The starting design is a 72-residue helical minibinder modelled against a thioredoxin family protein from Streptococcus equi. The target sequence used here may represent only one domain of that protein.

Target: MTAKQATTSTRSVTSRDHSYRTCVQSLTKASLEEINSQSSEDRFYLLYVGRESCPFCRDFCPRLADAIQVTKAKVYYLDTEHKSKALHEFADRFHIHSIPKLLVLRQGRLIKAFDNTNTDDKALISFLEAYQNDSTSATS

Starting design: DEDYEEYKKMSDEDFLKFLKENKDAYEKVLKKHYPDLYKKYSKEETAEKLIEEFDLALYGIVKKIKKLKKKQ

Predicted complex (target, then binder):
């Protein structure tokens, strides 16, 4: 006896079709303490700064999640939904005045910020590729 | 911290009133510490847009205004 299941049309759904909460699952949420510790190391630290209530973040995060799936980049997420003194001081230190932001940190310094006016998804992929650490790819 | 707890209680209207009451200090703080905001605010933006677009900068601005006022 063959069990015949109903044929389901499976269509690959890009992360752009998902809610913000789904898109941030491609990222690794981190506390300020973890971010301060890990971004002080001598390696690139990719950080997305945003929150669900921000419309620009809801537009950006799906693009970021898609680029992460392509590149396998490790991108951390600082959620700004709940403000704190520490969050404001962190933002002031790194000149994070508006969101969304995608940043590269290293040794406690801002190395580069993605140009948020660039709507080309290939630019986002290239940005992530340029700042991946070598453990996920052959060192060139 | 008492300064942050006081800031946290500020409504958008309270913040706008604070900026209006401290206009000279505000301009000095933006020019020195937040030149990207100074350039945009002084030419095109209202204080309402500052609150909306630059919410992460607001406490730093208030704190620096208060620090500048203490020295005067």
């Amino acid at each position: 006896m063959t069990a015949k299941q109903a044929t389901t049309s499976t269509r690959s759904v890009t992360s752009r079709d998902h809610s913000y909460r789904t898109c941030v699952q491609s990222l690794t949420k981190a506390s300020l303490e973890e971010i301060n510790s890990q971004s002080s190391e001598d390696r690139f630290y990719l950080l997305y700064v945003g929150r669900e209530s921000c419309p620009f973040c809801r537009d950006f995060c799906p693009r970021l999640a898609d680029a992460i799936q392509v590149t396998k980049a490790k991108v951390y997420y600082l959620d700004t939904e709940h403000k704190s003194k520490a969050l404001h001081e962190f933002a002031d230190r790194f000149h994070i005045h508006s969101i969304p932001k995608l940043l590269v940190l290293r040794q406690g310094r801002l190395i580069k910020a993605f140009d948020n006016t660039n709507t080309d998804d290939k630019a986002l992929i290239s940005f992530l590729e340029a700042y991946q650490n070598d453990s996920t790819s052959a060192t060139s | 911290d008492e300064d942050y707890e006081e800031y946290k209680k500020m409504s958008d209207e309270d913040f706008l009133k604070f900026l209006k009451e401290n206009k000279d200090a505000y301009e000095k703080v933006l020019k020195k510490h937040y030149p990207d905001l100074y350039k945009k605010y002084s030419k095109e933006e209202t204080a309402e847009k500052l609150i909306e677009e630059f919410d992460l900068a607001l406490y730093g601005i208030v704190k620096k205004i208060k620090k500048l006022k203490k020295k005067q």

The binder presents mainly its fifth helix to the target. From this helix, Leu56 nestles among the target's Thr80, Lys83, Leu87 and Ala91, while Asp55 forms salt bridges with Arg51 and Lys83. Farther along, the binder's Lys63 and Lys64 pair with Glu89 and Asp92 of a target helix. The binder's N-terminal end also reaches that helix, through Asp1, Tyr4 and Tyr7, and its Tyr34 and Asp36 meet the target loop that carries His97. All structures and effects described here come from computation, and none has been measured by experiment.

Trial 1 applies L37F/L56K to the starting design. Leu37, in the binder's fourth helix, only grazes the target's His97, whereas Leu56 lies against Thr80, Lys83, Leu87 and Ala91 and makes a backbone hydrogen bond to His88. The pair is computed to be strongly unfavorable. The model cannot place the variant reliably, so there are no new contacts to read. A lysine in largely nonpolar surroundings, close to the target's own Lys83, is a plausible cause, but the phenylalanine may contribute too.

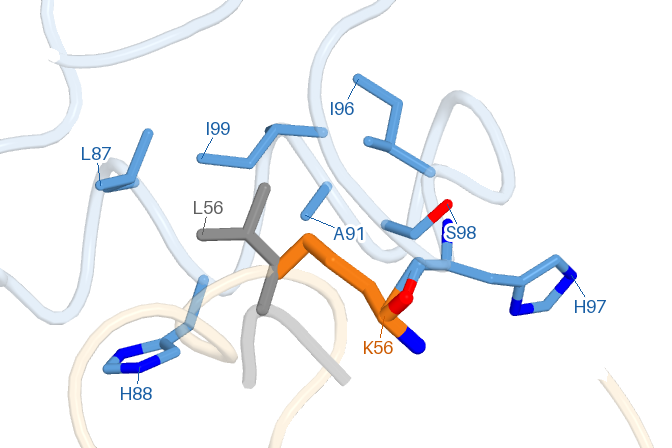
The L56K substitution near target Leu87, His88, Ala91 and Ile96 to Ile99, with the old side chain in gray, the new one in orange and the target's residues in blue. In every panel, a dashed line is a polar contact in that particular model; the description keeps to bonds found in a majority of the models.

Trial 2 makes F54V/L56M in the fifth helix, where Phe54 rests on the target's His97 and Ser98 and Leu56 occupies the site just described. This variant underperforms the starting design in silico. Both new side chains keep the partners of the old ones, and the binder's Glu53 gains contact with Phe56, but the salt bridge from Lys63 to target Glu89 disappears. These changes do not clearly explain the decline, and neither substitution can be singled out.

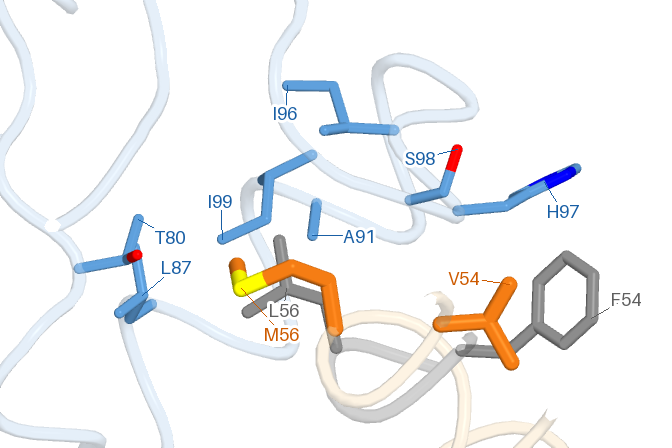
The F54V/L56M substitutions, with target Thr80, Leu87, Ala91, His97 and Ser98.

In trial 3, L37R puts a long, positively charged side chain in place of the leucine that brushes the target's His97. Predicted affinity is lower. Arg37 finds no lasting partner, and although Tyr4 gains a hydrogen bond to the backbone of target Lys85, the binder loses those from Tyr34 to Asp92 and from Asp36 to His97. Its Phe54 also leaves Ser98. The arginine seems to disturb its neighbors while adding nothing of its own.

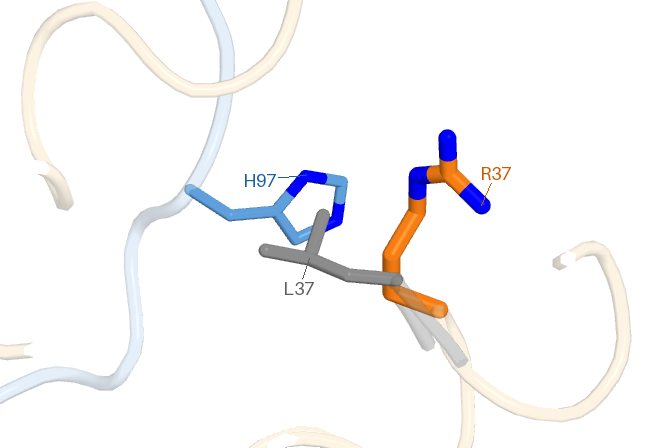
The L37R substitution beside target His97, with the earlier binder superimposed on the new pose.

Trial 4 tests D36N, which removes the charge from a fourth-helix aspartate that hydrogen bonds to the target's His97. By the model, the variant is much less likely to bind, and the starting design remains the running best. Asn36 makes no consistent contact with the target. An amide is nearly the same size as a carboxylate but is a weaker hydrogen bond acceptor, so the charge probably matters here.

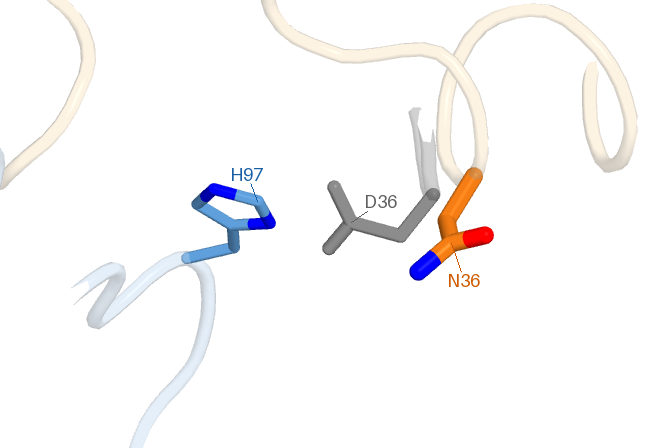
The D36N substitution next to target His97.

Trial 5 combines F54A/G60F in the fifth helix. Phe54 touches the target's His97 and Ser98, while Gly60, lacking a side chain, has no regular contact. The combination is computed to be favorable and becomes the running best. Phe60 now lies across the target's His88, Glu89 and Asp92, and Ala54 retains contact with Ser98. The binder's Asp36 also packs against His97, while the Lys63 salt bridge is lost. The new ring probably covers a previously unused part of the target helix, and replacing glycine may steady the binder's own helix. Because the substitutions arrive together, their shares of the gain are unknown.

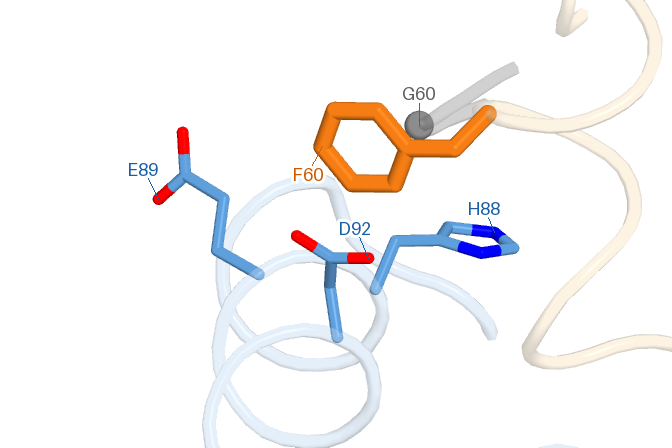
The G60F substitution, with target His88, Glu89 and Asp92.

Trial 6 introduces L56Y into this new background, where Leu56 contacts the target's Thr80, Leu87 and Ala91. Predicted affinity is far lower. No dependable pose emerges, which suggests that a site fitted by a branched aliphatic side chain cannot accept a longer, rigid ring with a polar tip.

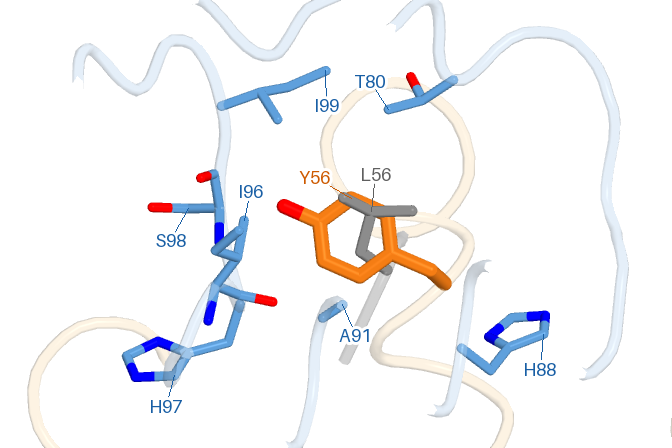
The L56Y substitution among target Thr80, His88, Ala91 and Ile96 to Ile99.

In trial 7 the substitution is E53M. The binder's Glu53, in the fifth helix, leans on the target's Phe56, and its backbone hydrogen bonds to the backbone of Ile99. The variant is less likely to bind, by the model. Met53 only skims Phe56, His97, Ser98 and Ile99, and the backbone bond is gone. Added hydrophobicity alone is apparently not enough at this position, perhaps because the flexible methionine does not settle against the surface.

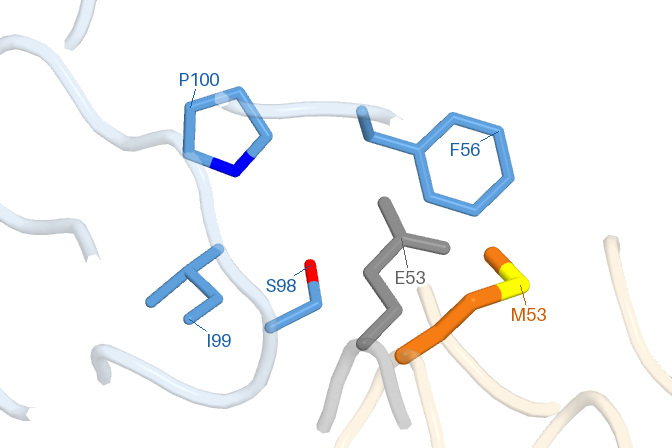
The E53M substitution near target Phe56, Ser98, Ile99 and Pro100.

Trial 8 pairs Y4E/L37M. Tyr4, in the first helix, covers the target's Ser84, Lys85 and His88 and hydrogen bonds to the Ser84 backbone, while Leu37 now rests on His97. In silico, the pair underperforms the running best by a wide margin, and its position on the target is uncertain. Glutamate might seem a good partner for Lys85, but it gives up the broad face of the ring. That loss may be responsible, although the methionine is not tested separately.

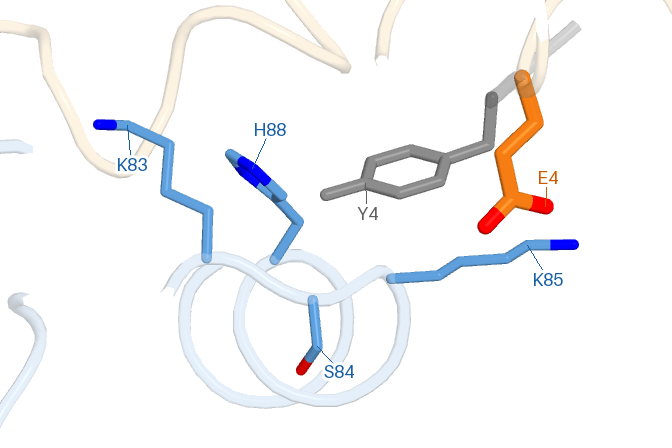
The Y4E substitution by target Lys83, Ser84, Lys85 and His88, with the variant superimposed on the earlier design's pose.

Trial 9 alters adjacent binder residues with D55A/L56M. Asp55 bridges to the target's Arg51 and Lys83, and Leu56 packs against Thr80, Leu87 and Ala91. The change is computed to be highly unfavorable, leaving no trustworthy model of the complex. Methionine at position 56 kept its contacts in trial 2, so suspicion falls on the alanine, which cannot pair with the basic residues. The backgrounds differ, however, and this remains an inference.

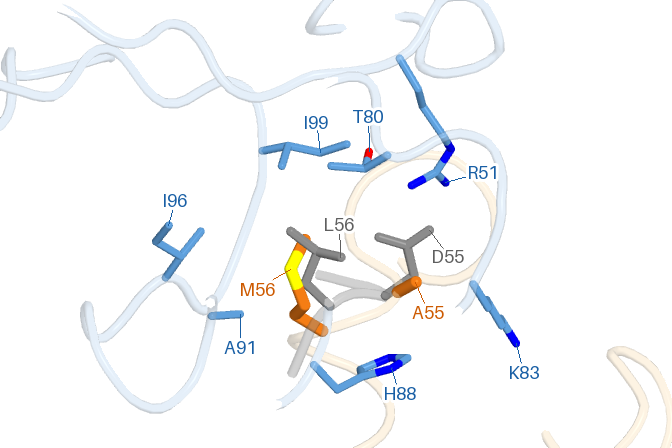
The D55A/L56M substitutions, with target Arg51, Thr80, Lys83, His88 and Ala91.

Trial 10 makes Y59K, replacing a fifth-helix tyrosine that lies against the target's His88. By the model, binding becomes far less likely. The variant has no well-defined placement. Lysine lacks a flat surface to offer the histidine and would bring positive charge near the target's Lys85, and either feature could be costly.

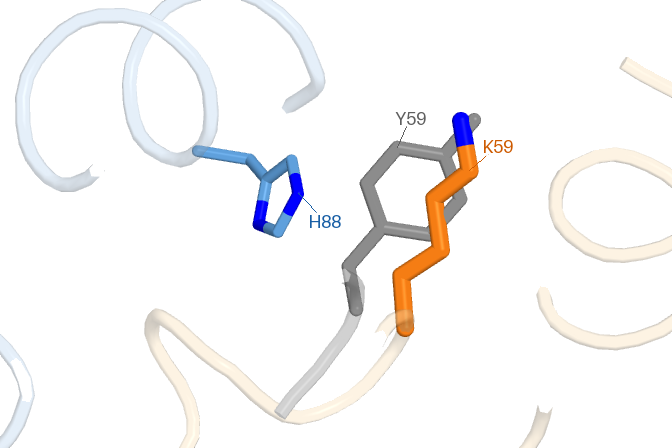
The Y59K substitution beside target His88.

With L37N, trial 11 exchanges the leucine on the target's His97 for a polar residue of similar size. Predicted affinity is essentially unchanged, and the substitution is not carried forward. Asn37 still packs against His97 and adds a hydrogen bond to its backbone, but the binder's Asp36 and Ala57 both lose their hold on that histidine. The gain and the losses appear to cancel. Position 37 therefore need not be hydrophobic, and the contrast with arginine may reflect size or charge.

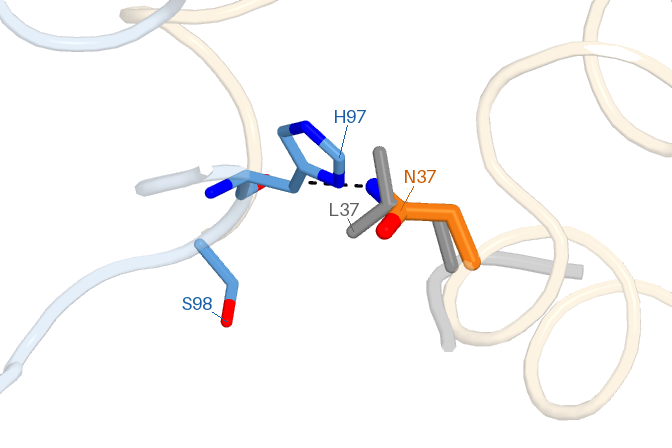
The L37N substitution, with target His97 and Ser98.

Trial 12 tests E53Y, at the glutamate that touches the target's Phe56 and shares a backbone hydrogen bond with Ile99. The variant outperforms the running best in silico and takes its place. Tyr53 preserves both interactions and extends the packing to the target's Cys54, while the binder's Tyr59 gains contact with Lys85. A rigid aromatic ring seems to fit the surface around Cys54 and Phe56 in a way that methionine does not, and without displacing the backbone.

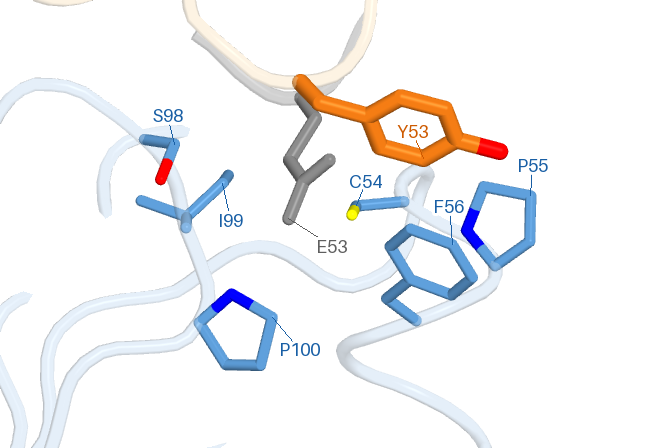
The E53Y substitution near target Cys54, Pro55, Phe56 and Ile99.

Trial 13 brings L37Y to the design that now carries Tyr53, again replacing the leucine against the target's His97. Predicted affinity is much lower, and the model yields no reliable arrangement of the two chains. Since asparagine is tolerated while arginine and tyrosine are not, limited room beside the histidine is a reasonable explanation.

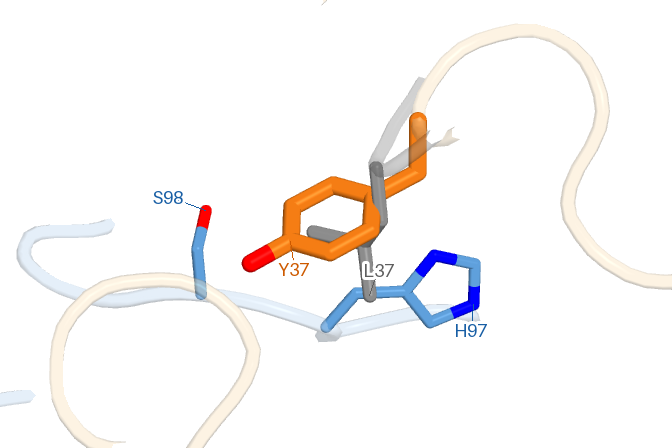
The L37Y substitution next to target His97 and Ser98.

Trial 14 joins Y4F/L37F. Tyr4 lies over the target's Ser84, Lys85 and His88, and Leu37 contacts His97. Together the substitutions are computed to be very unfavorable, with no convincing pose. Given the result for L37Y, a ring at position 37 could be sufficient cause, so the trial does not establish whether Tyr4 needs its hydroxyl group.

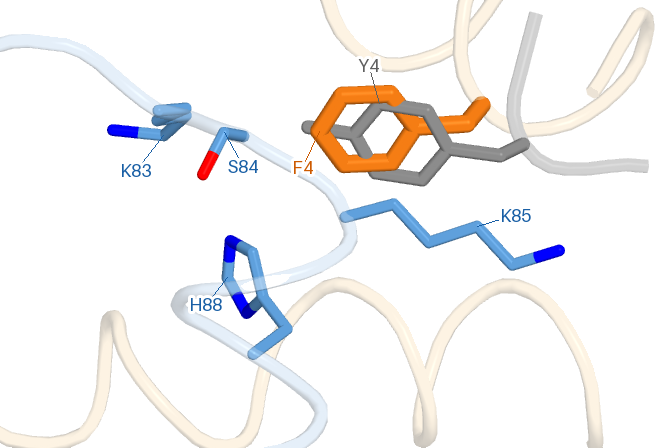
The Y4F substitution, with target Lys83, Ser84, Lys85 and His88.

In trial 15, E52Y/Y53L moves the aromatic side chain one position back along the fifth helix. Glu52 touches the target's Pro55 and makes a backbone hydrogen bond to Arg51, while Tyr53 packs against Cys54 and Phe56 and bonds through its backbone to Ile99. The variant is far less likely to bind, by the model, and cannot be positioned with confidence. Adjacent helical residues point in different directions, so Tyr52 probably cannot stand in for Tyr53. Removing a negative charge near Arg51 may add to the cost.

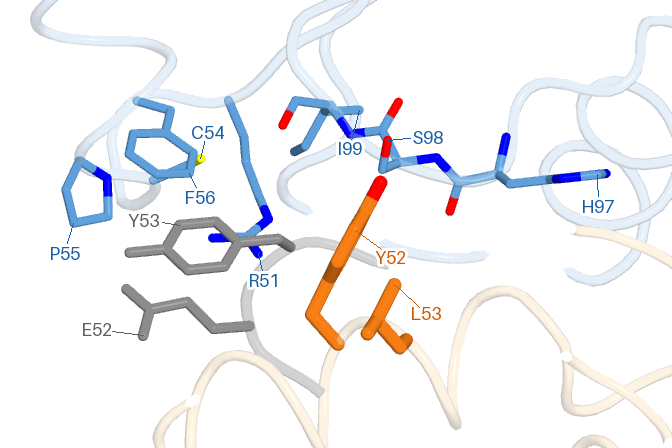
The E52Y/Y53L substitutions near target Arg51, Cys54, Pro55, Phe56 and Ile99, with the variant superimposed on the earlier design's pose.

Trial 16 makes E52G/D55E, changing the glutamate that meets the target's Arg51 and Pro55 and the aspartate that pairs with Arg51 and Lys83. It greatly underperforms the running best in silico. Glu55 keeps the salt bridges, but Gly52 no longer engages the target. The binder's Tyr53 loses both Cys54 and its backbone bond to Ile99, and Ala54 comes away from Ser98. Either the flexibility of glycine or the extra length of glutamate could shift this stretch of helix, and preserving the charge pairs does not appear to compensate.

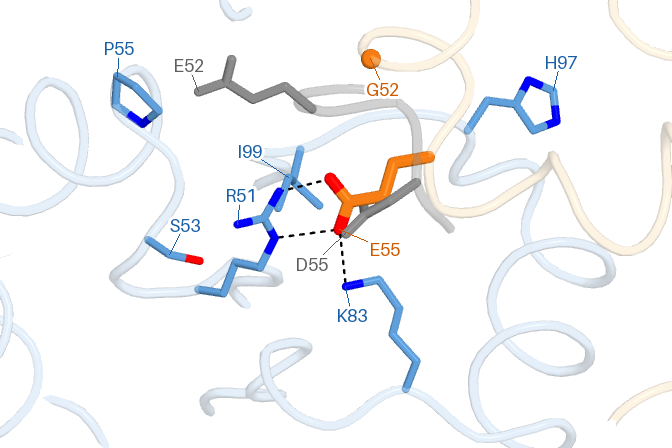
The E52G/D55E substitutions, with target Arg51, Pro55, Lys83 and Ile99.

The best design overall is the one from trial 12, which carries E53Y/F54A/G60F. Its predicted affinity is far higher than that of the starting design, and its interface is modelled with confidence.

Final design: DEDYEEYKKMSDEDFLKFLKENKDAYEKVLKKHYPDLYKKYSKEETAEKLIEYADLALYFIVKKIKKLKKKQ

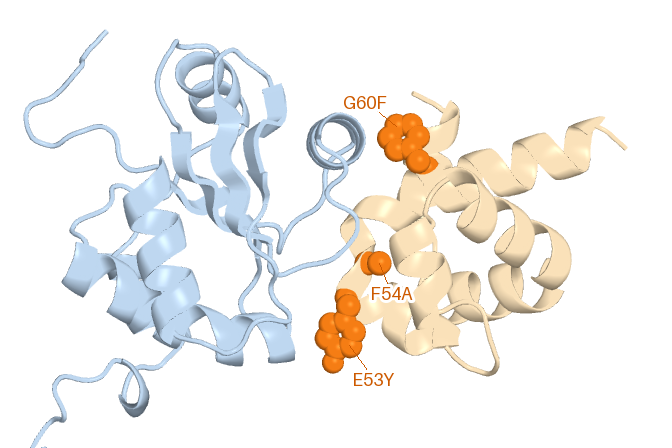
The whole final complex, with the target in pale blue, the binder in pale orange and the side chains that differ from the start as orange spheres.

Against this target, the predictions favor a binder helix that spans the surface from Cys54 and Phe56 to the helix bearing His88. At its center, they favor an acidic residue, binder Asp55, facing Arg51 and Lys83, and beside it Leu56 against Thr80, Leu87 and Ala91. Aromatic side chains suit the flanks, with binder Tyr53 on Cys54 and Phe56, and Tyr4, Tyr59 and Phe60 gathered around His88. The evidence for Phe60 comes only in combination with the small Ala54, and Tyr4 is never varied alone. Near the target's His97, the model prefers the carboxylate of binder Asp36 and a compact residue, leucine or asparagine, at position 37.

The predictions argue against large side chains at binder position 37, a neutral amide at 36, tyrosine at 56, methionine at 53 and lysine at 59. Every variant that replaces Leu56, Asp55 or Glu52 also fares worse in the model, though usually alongside another substitution. The salt bridges that binder Lys63 and Lys64 make at the start are absent from the final interface and seem dispensable, whereas close packing and the backbone hydrogen bond from position 53 to the target's Ile99 appear worth preserving.